# Editing an antibody Fv against a bacterial transcriptional activator domain-containing protein

The target, a bacterial transcriptional activator domain-containing protein or one domain of it: MDRVDSFLRSQKNNPAVYIQYILANRLEDESGAIMEQLMSKYKRVTVQATYKAAYGLYRKDMAAVQEAVPHIRYSDYRAYYETVLLLEDGKAAQAREHLESIRKQWMRLALLAEIELKAGNSETAIKHAREAVDASRGIQRYVLHKEYERTLPQAVEA

The starting Fv, numbered sequentially along each chain: VH: QVQLVQSGAEVKKPGSSVKVSCKASGGDLDDYRISWVRQAPGQGLEYLGYIVPFLDSENYNEKFKGRVTITADKSTSTAYMELSSLRSEDTAVYYCARKLRGYSRGGGAFDVWGQGTMVTVSS VL: DVVMTQSPLSLPVTLGQPASISCRSSQSLLDIRRDTSLNWFQQRPGQSPRRLIYKVSNRASGVPDRFSGSGSGTDFTLKISRVEAEDVGVYYCMQSLETPYTFGQGTKLEIK

The two are predicted to dock like this:
Amino acid sequence: MDRVDSFLRSQKNNPAVYIQYILANRLEDESGAIMEQLMSKYKRVTVQATYKAAYGLYRKDMAAVQEAVPHIRYSDYRAYYETVLLLEDGKAAQAREHLESIRKQWMRLALLAEIELKAGNSETAIKHAREAVDASRGIQRYVLHKEYERTLPQAVEA
Amino acid sequence: QVQLVQSGAEVKKPGSSVKVSCKASGGDLDDYRISWVRQAPGQGLEYLGYIVPFLDSENYNEKFKGRVTITADKSTSTAYMELSSLRSEDTAVYYCARKLRGYSRGGGAFDVWGQGTMVTVSS
Amino acid sequence: DVVMTQSPLSLPVTLGQPASISCRSSQSLLDIRRDTSLNWFQQRPGQSPRRLIYKVSNRASGVPDRFSGSGSGTDFTLKISRVEAEDVGVYYCMQSLETPYTFGQGTKLEIK
């Protein structure tokens, strides 16, 4: 956590990396400006779409996520956002089916935690969230840990 | 060539439990969803639930929740289905079937089935 | 649960003649990537089910080209262009959009 935090803070001149620090720590005053920098720097629609989906999810702007996802290359990240869209549309059974396409363990576990939270199964959701953190590494663990500190603190408490 | 080989027929009394095995050969169990489906004599097919061993994740048809338990042992490439509190209505052939994990252009449900296990529940 | 309805439930056919089986779902089977999760299985007497068709119209490996699938939305059809003796059995449609996966009632195909 501390090493990653220090690294990310040092990356102010690298918007592709620094955005993760901004979103994880909810630095709202900087988020719009970093998105403008990223859209100016990266012109490929598929690259822009990945950032637009992340920013949309951060803002809880699901219409923005829905517009971005078809432009993301087939990948774990596209499947992740597709699963989120299914879950937001109340299609939990389809979300369970779809997340099986994701190769990254931490993504599947984080999505399982979200499914259980929406179903009211807090104990199972906490279990999956802990497992998601344990299966993640580096910047992804940092981001996930920061999110759960706010949304599901039992998953990251000793 | 992938095969699913199930355990042999069972005769059980009402109120007891049965545990059916499904051994996968010729593939990697971590790539599979293993589902269980039953067929009562002269009847259609009924889905019980599944396990994804790689995810350590299972889900059950609500009709059987509380009576069915699905597990897997990766070391032996074997999935298990246990049905408790047996009744005569549970007399059926029980099948395991696999689906490859993930979204696939050529993929879909149940491309490989086990041979079936007859479970007879009688006094 | 998605309800799957087949017709006919009994289908006597003269050898060498075509056969057609209908399947209807209670809701669209279109998934998030716009594929339709409708499958067809054949169960010969005394055997396990065998996958014939997936995603509406794709023949599984080893399935003869006399079998074809079609349909969209909620209405689907399995066709056999020329019925052979080995085609005797029960045919099931199944949705794989969401669990629990659900089957049609089955169509028993017999030779007259």

All structures and effects described here are model predictions, and none has been tested by experiment.

1. Heavy-chain G102F with light-chain R33Y sent predicted binding far below that of the starting design. Heavy-chain G102 had only grazed target E100 and S101. Light-chain R33, in CDR-L1, had lain against target Y74, E82 and H98 and formed a salt bridge with E82, despite the nearby positive charge of target R78. The mutant could not be placed reliably on the target, so its contacts offered no explanation, and neither edit could be blamed from this pair alone. The starting design was retained.

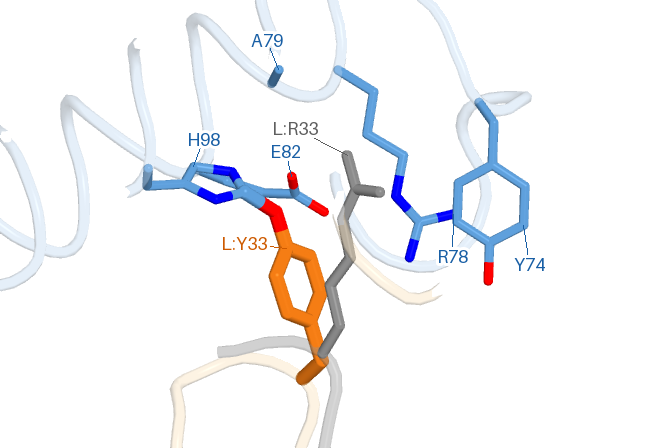
Light-chain R33Y, with the old side chain in gray, the new one in orange, and target Y74, R78, A79, E82 and H98 in blue. Dashes in these pictures mark polar contacts in a single prediction; the text follows the consensus of the predictions, so the two can differ.

2. The light-chain Y101F mutant was predicted to grip the target about as tightly as the starting design. The CDR-L3 tyrosine had both rested against target E97 and hydrogen-bonded to it. Phenylalanine, which lacks the hydroxyl, kept only the packing, suggesting that the hydrogen bond added little net benefit. The edit was not kept.

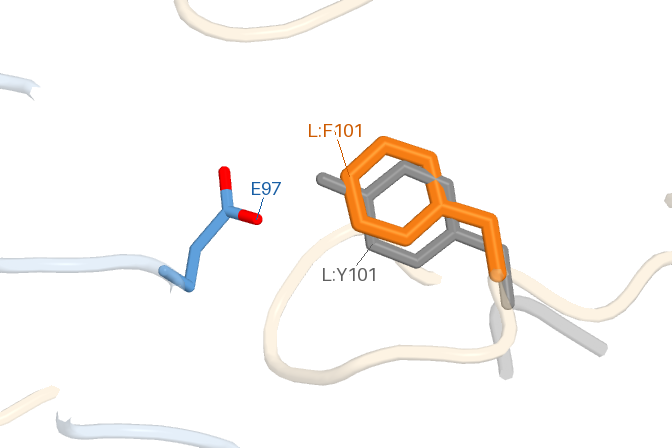
Light-chain Y101F beside target E97.

3. When heavy-chain G102F and Y103K were introduced together, modelled binding improved. In CDR-H3, the glycine had made only glancing contact with target E100 and S101, and the tyrosine with S101. The new phenylalanine packed against target R103, while the lysine found no lasting partner. An aromatic ring suits the long side chain and flat charged group of arginine, which may explain the gain, although the edits were not separated. This mutant became the best design so far.

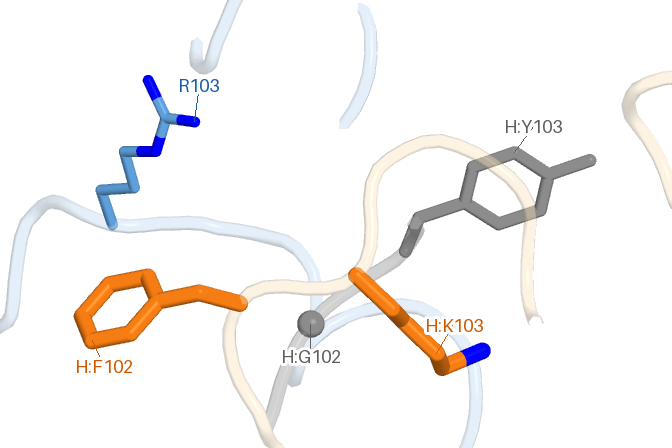
Heavy-chain G102F and Y103K near target R103, with the old binder laid onto the new pose.

4. For light-chain I32L, the model expected binding to fall. In this CDR-L1 position, leucine touched the same target residues as isoleucine: E82, L86 and H98. Elsewhere, heavy-chain N59 gained contact with target R96, and light-chain R33 was no longer close to target R78. Neither change explained the loss, though the branching of isoleucine may have fitted the helical surface better. Isoleucine stayed.

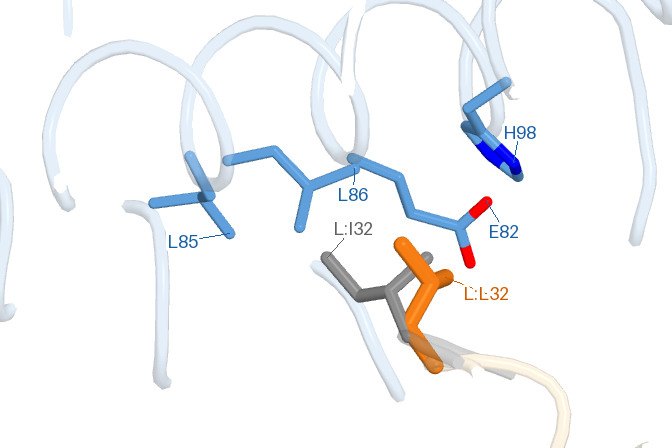
Light-chain I32L among target E82, L85, L86 and H98.

5. Against the best design so far, heavy-chain K99I was computed to bind more strongly. The CDR-H3 lysine had formed salt bridges with target E97 and E100, whereas isoleucine made no persistent target contact. Around it the interface adjusted: heavy-chain Y50 and L55 gained packing against target E100, and Y50 also hydrogen-bonded to it. Heavy-chain F54 lost contact with target R108, as did light-chain I32 and R33 with target H98. Charged groups pay a price for shedding water, so the new fit around E100 may have been worth more than the salt bridges. The edit was carried forward.

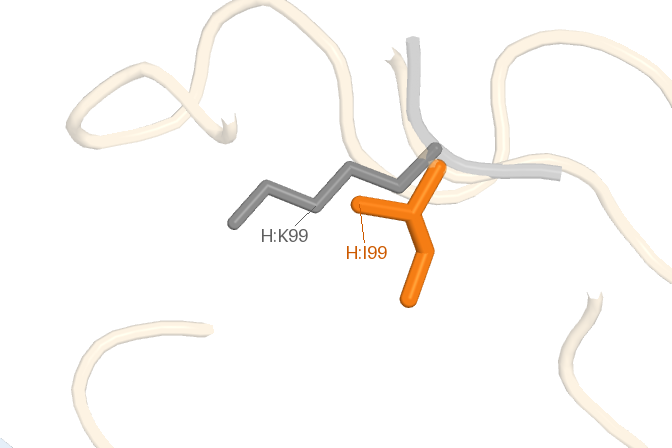
Heavy-chain K99I, with the old binder laid onto the new pose and no target residue close enough to draw.

6. Heavy-chain R105Y with light-chain Y101N was predicted to be looser than the best design so far. The new CDR-H3 tyrosine reached target H98, where arginine had had no regular partner. The light-chain asparagine, however, gave up both the hydrogen bond and the packing with target E97, and heavy-chain Y50 lost its hold on target E100. Since phenylalanine had been tolerated at light-chain position 101, loss of the ring was a plausible cause, but it was not isolated. Both edits were dropped.

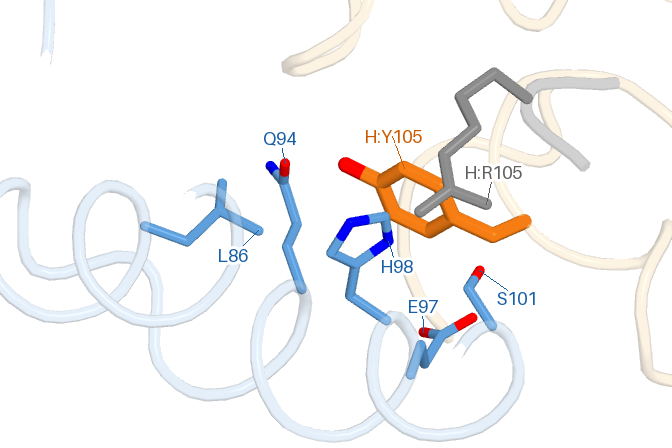
Heavy-chain R105Y near target L86, Q94, E97, H98 and S101, with the old binder laid onto the new pose.

7. Light-chain R33K brought predicted binding down. Lysine preserved the salt bridge and packing with target E82 and remained near target R78, but it no longer lay against target Y74. Light-chain E98 and Y101 also lost packing against target Q94 and E97, respectively, while heavy-chain R33 gained a hydrogen bond to the backbone of target E97. Positive charge alone seemed insufficient, perhaps because the broad guanidinium group of arginine could engage the acid and the aromatic ring together. Arginine was retained.

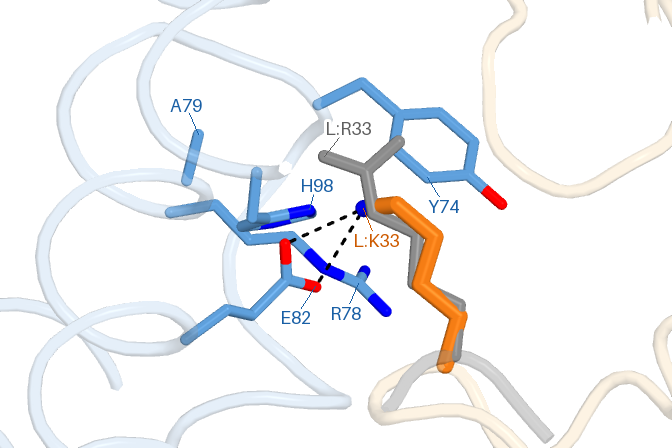
Light-chain R33K with target Y74, R78, A79, E82 and H98.

8. The light-chain R33Y mutant gripped the target far less tightly in the model. Tyrosine lay against target V69, P70 and E82 and hydrogen-bonded to R78 and E82, but the salt bridge and the contact with target Y74 were gone. The binder shifted, bringing heavy-chain R33, F54 and R101 into contact with target S101, R103 and D76, respectively, and costing light-chain Y101 its packing against target E97. These new contacts apparently could not replace those of the arginine. The edit was discarded, and its effect alone suggested that it had contributed to the first mutant's decline.

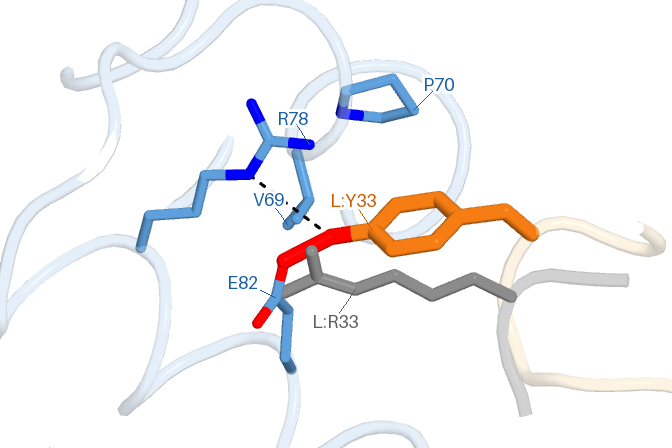
Light-chain R33Y with target V69, P70, R78 and E82, with the old binder laid onto the new pose.

9. When heavy-chain R33K was introduced, predicted binding improved. The CDR-H1 arginine had formed a salt bridge with target E100. Lysine kept that bridge and also packed against the glutamate, with no change in contacts elsewhere. Its slimmer end may have fitted more easily beside a residue already attended by heavy-chain Y50, V52 and L55. This mutant became the best design so far.

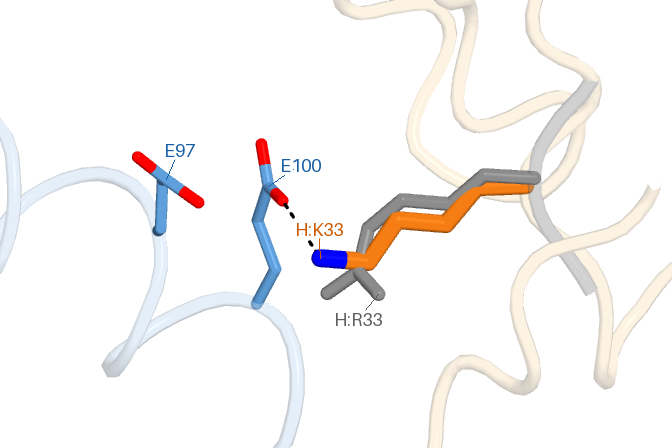
Heavy-chain R33K beside target E97 and E100.

10. For light-chain R33F with light-chain L97H, binding was expected to fall. Phenylalanine rested against target E82, L85 and L86, without the salt bridge or the contact with Y74. In CDR-L3, histidine only brushed target Q94, against which leucine had packed. Light-chain I32 traded target E82 for Q66 and L85, light-chain E98 lost packing against target Q94, and light-chain T99 lost its backbone hydrogen bond to target E97. Either edit could have been responsible, and neither was kept.

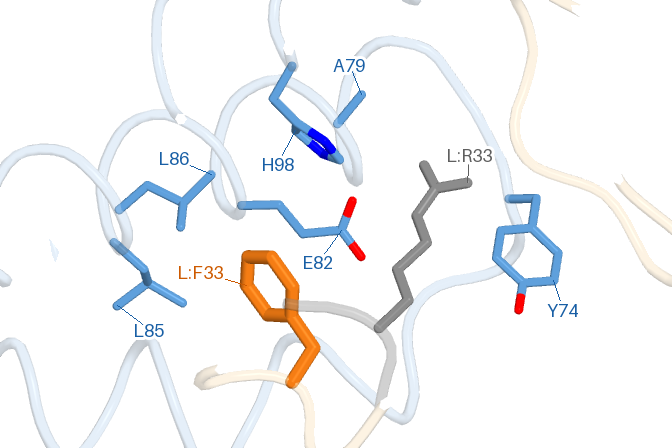
Light-chain R33F among target Y74, A79, E82, L85, L86 and H98.

11. Compared with the best design so far, heavy-chain L55F with heavy-chain R101S gave far weaker computed binding. In CDR-H2, phenylalanine kept the contacts of leucine with target E100 and R108. In CDR-H3, serine lost the hydrogen bond that arginine had made to the backbone of target E100, and light-chain E98 also stopped packing against target Q94. Removing a positive charge near target R108 might have looked helpful, but the lost bond or the bulkier ring may have outweighed any relief. Both edits were set aside.

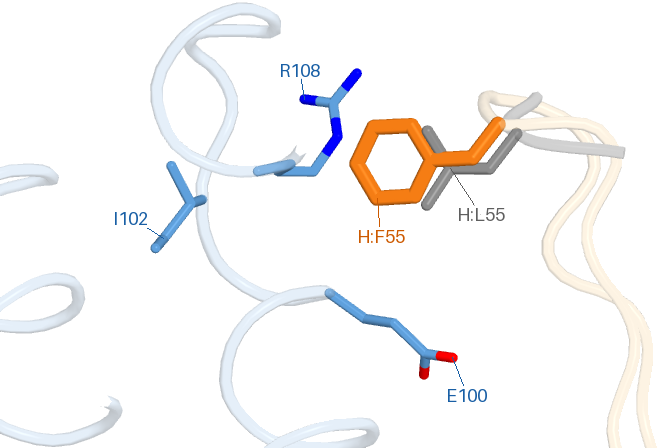
Heavy-chain L55F with target E100, I102 and R108.

12. Heavy-chain S57R was probably indistinguishable from the best design so far in predicted binding. The CDR-H2 serine had scarcely reached target E100, and arginine formed a salt bridge with it. At the same time, heavy-chain K33 lost its packing against that glutamate. The two positive side chains may have competed for one partner, leaving no net gain. Serine stayed.

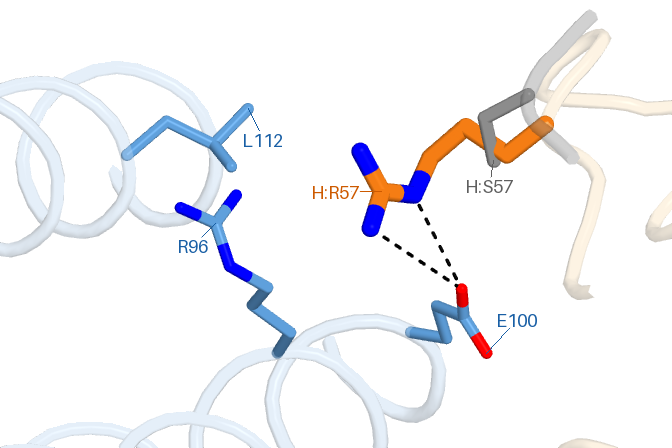
Heavy-chain S57R near target R96, E100 and L112.

13. Light-chain L97D lowered predicted binding. The short, charged aspartate made little contact with target Q94, where leucine had packed, and the binder moved. Light-chain R33 drew away from target Y74 and R78, light-chain I32 exchanged target E82 for Q66 and L85, and heavy-chain R101 gained a backbone hydrogen bond to target S101. The nonpolar bulk of leucine seemed to help seat the light chain. The edit was not kept.

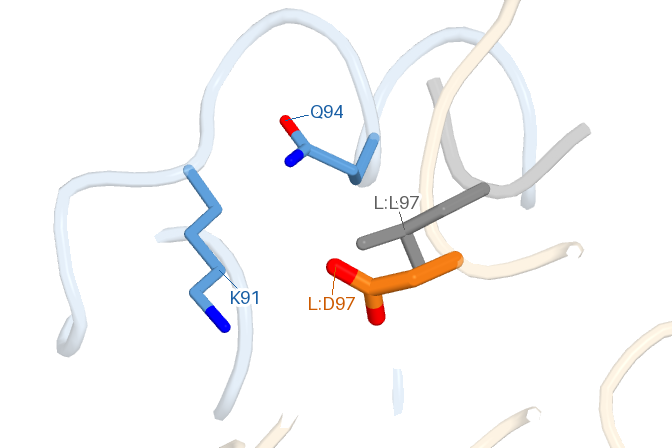
Light-chain L97D near target K91 and Q94.

14. The light-chain I32L mutant, now made with heavy-chain K99I and R33K in place, was again predicted to hold the target less tightly. Both isomers lay against target E82 and L86, so the contacts did not explain the difference. The same result in two backgrounds nevertheless pointed to a preference for the shape of isoleucine, which was retained.

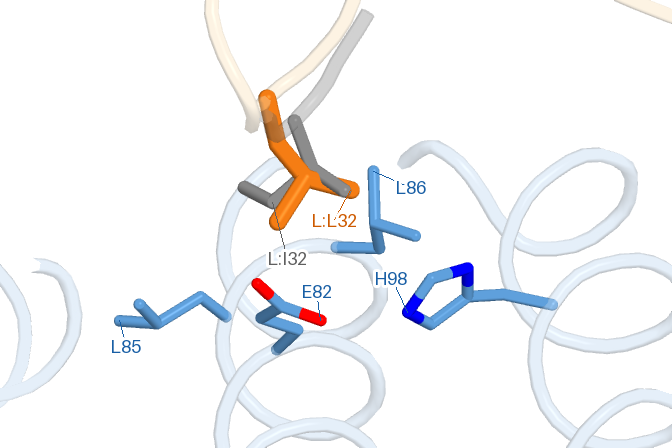
Light-chain I32L beside target E82, L85, L86 and H98.

15. When light-chain L97E was introduced, modelled binding weakened. Although longer than aspartate, glutamate also failed to reproduce the packing of leucine against target Q94. The binder shifted in a similar way: light-chain R33 left target Y74 and R78, light-chain I32 left target E82 for Q66, and the backbone of heavy-chain R101 bonded to target S101. Histidine, aspartate and glutamate had all lost the same packing, consistent with a need for a nonpolar side chain here. Leucine stayed.

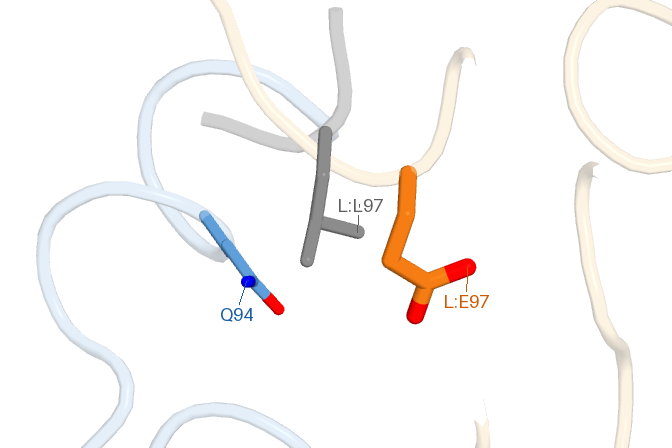
Light-chain L97E beside target Q94.

The best design overall was mutant 9, which carried heavy-chain R33K, K99I, G102F and Y103K with an unchanged light chain. Its interface was modelled with confidence, and it was predicted to bind far better than the starting design.

Its sequence: VH: QVQLVQSGAEVKKPGSSVKVSCKASGGDLDDYKISWVRQAPGQGLEYLGYIVPFLDSENYNEKFKGRVTITADKSTSTAYMELSSLRSEDTAVYYCARILRFKSRGGGAFDVWGQGTMVTVSS VL: DVVMTQSPLSLPVTLGQPASISCRSSQSLLDIRRDTSLNWFQQRPGQSPRRLIYKVSNRASGVPDRFSGSGSGTDFTLKISRVEAEDVGVYYCMQSLETPYTFGQGTKLEIK

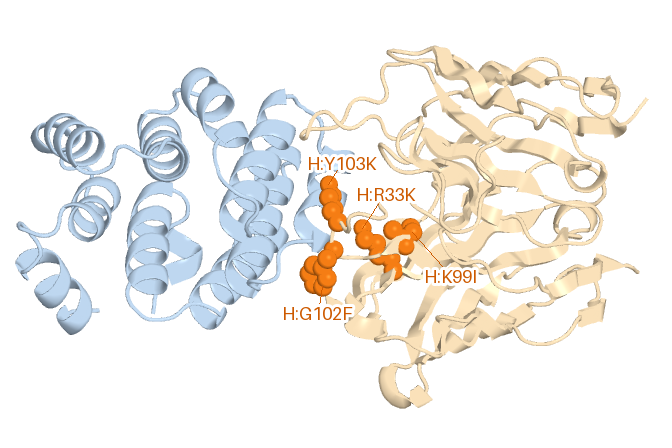
The whole final complex, with the target in pale blue, the binder in pale orange and the side chains that differ from the start as orange spheres.

On the heavy chain, the predictions favored a close fit around target E100. This came from lysine at position 33, a hydrogen-bonding Y50, aliphatic V52 and L55, and R101 reaching the target backbone. Isoleucine was preferred to lysine at heavy-chain position 99. Phenylalanine at 102, lying against target S101 and R103, was favored in combination with lysine at 103. An extra salt bridge from heavy-chain position 57 brought no gain.

On the light chain, the predictions favored isoleucine at 32 against target E82 and L86, arginine at 33 against target Y74 and E82, and leucine at 97 against target Q94. Light-chain E98 and T99 supplied hydrogen bonds to target Q94 and E97, respectively, and either tyrosine or phenylalanine served at light-chain position 101. The models disfavored leucine at light-chain position 32, lysine or an aromatic ring at 33, and an acid at 97. They also disfavored heavy-chain L55F paired with R101S, and heavy-chain R105Y paired with light-chain Y101N.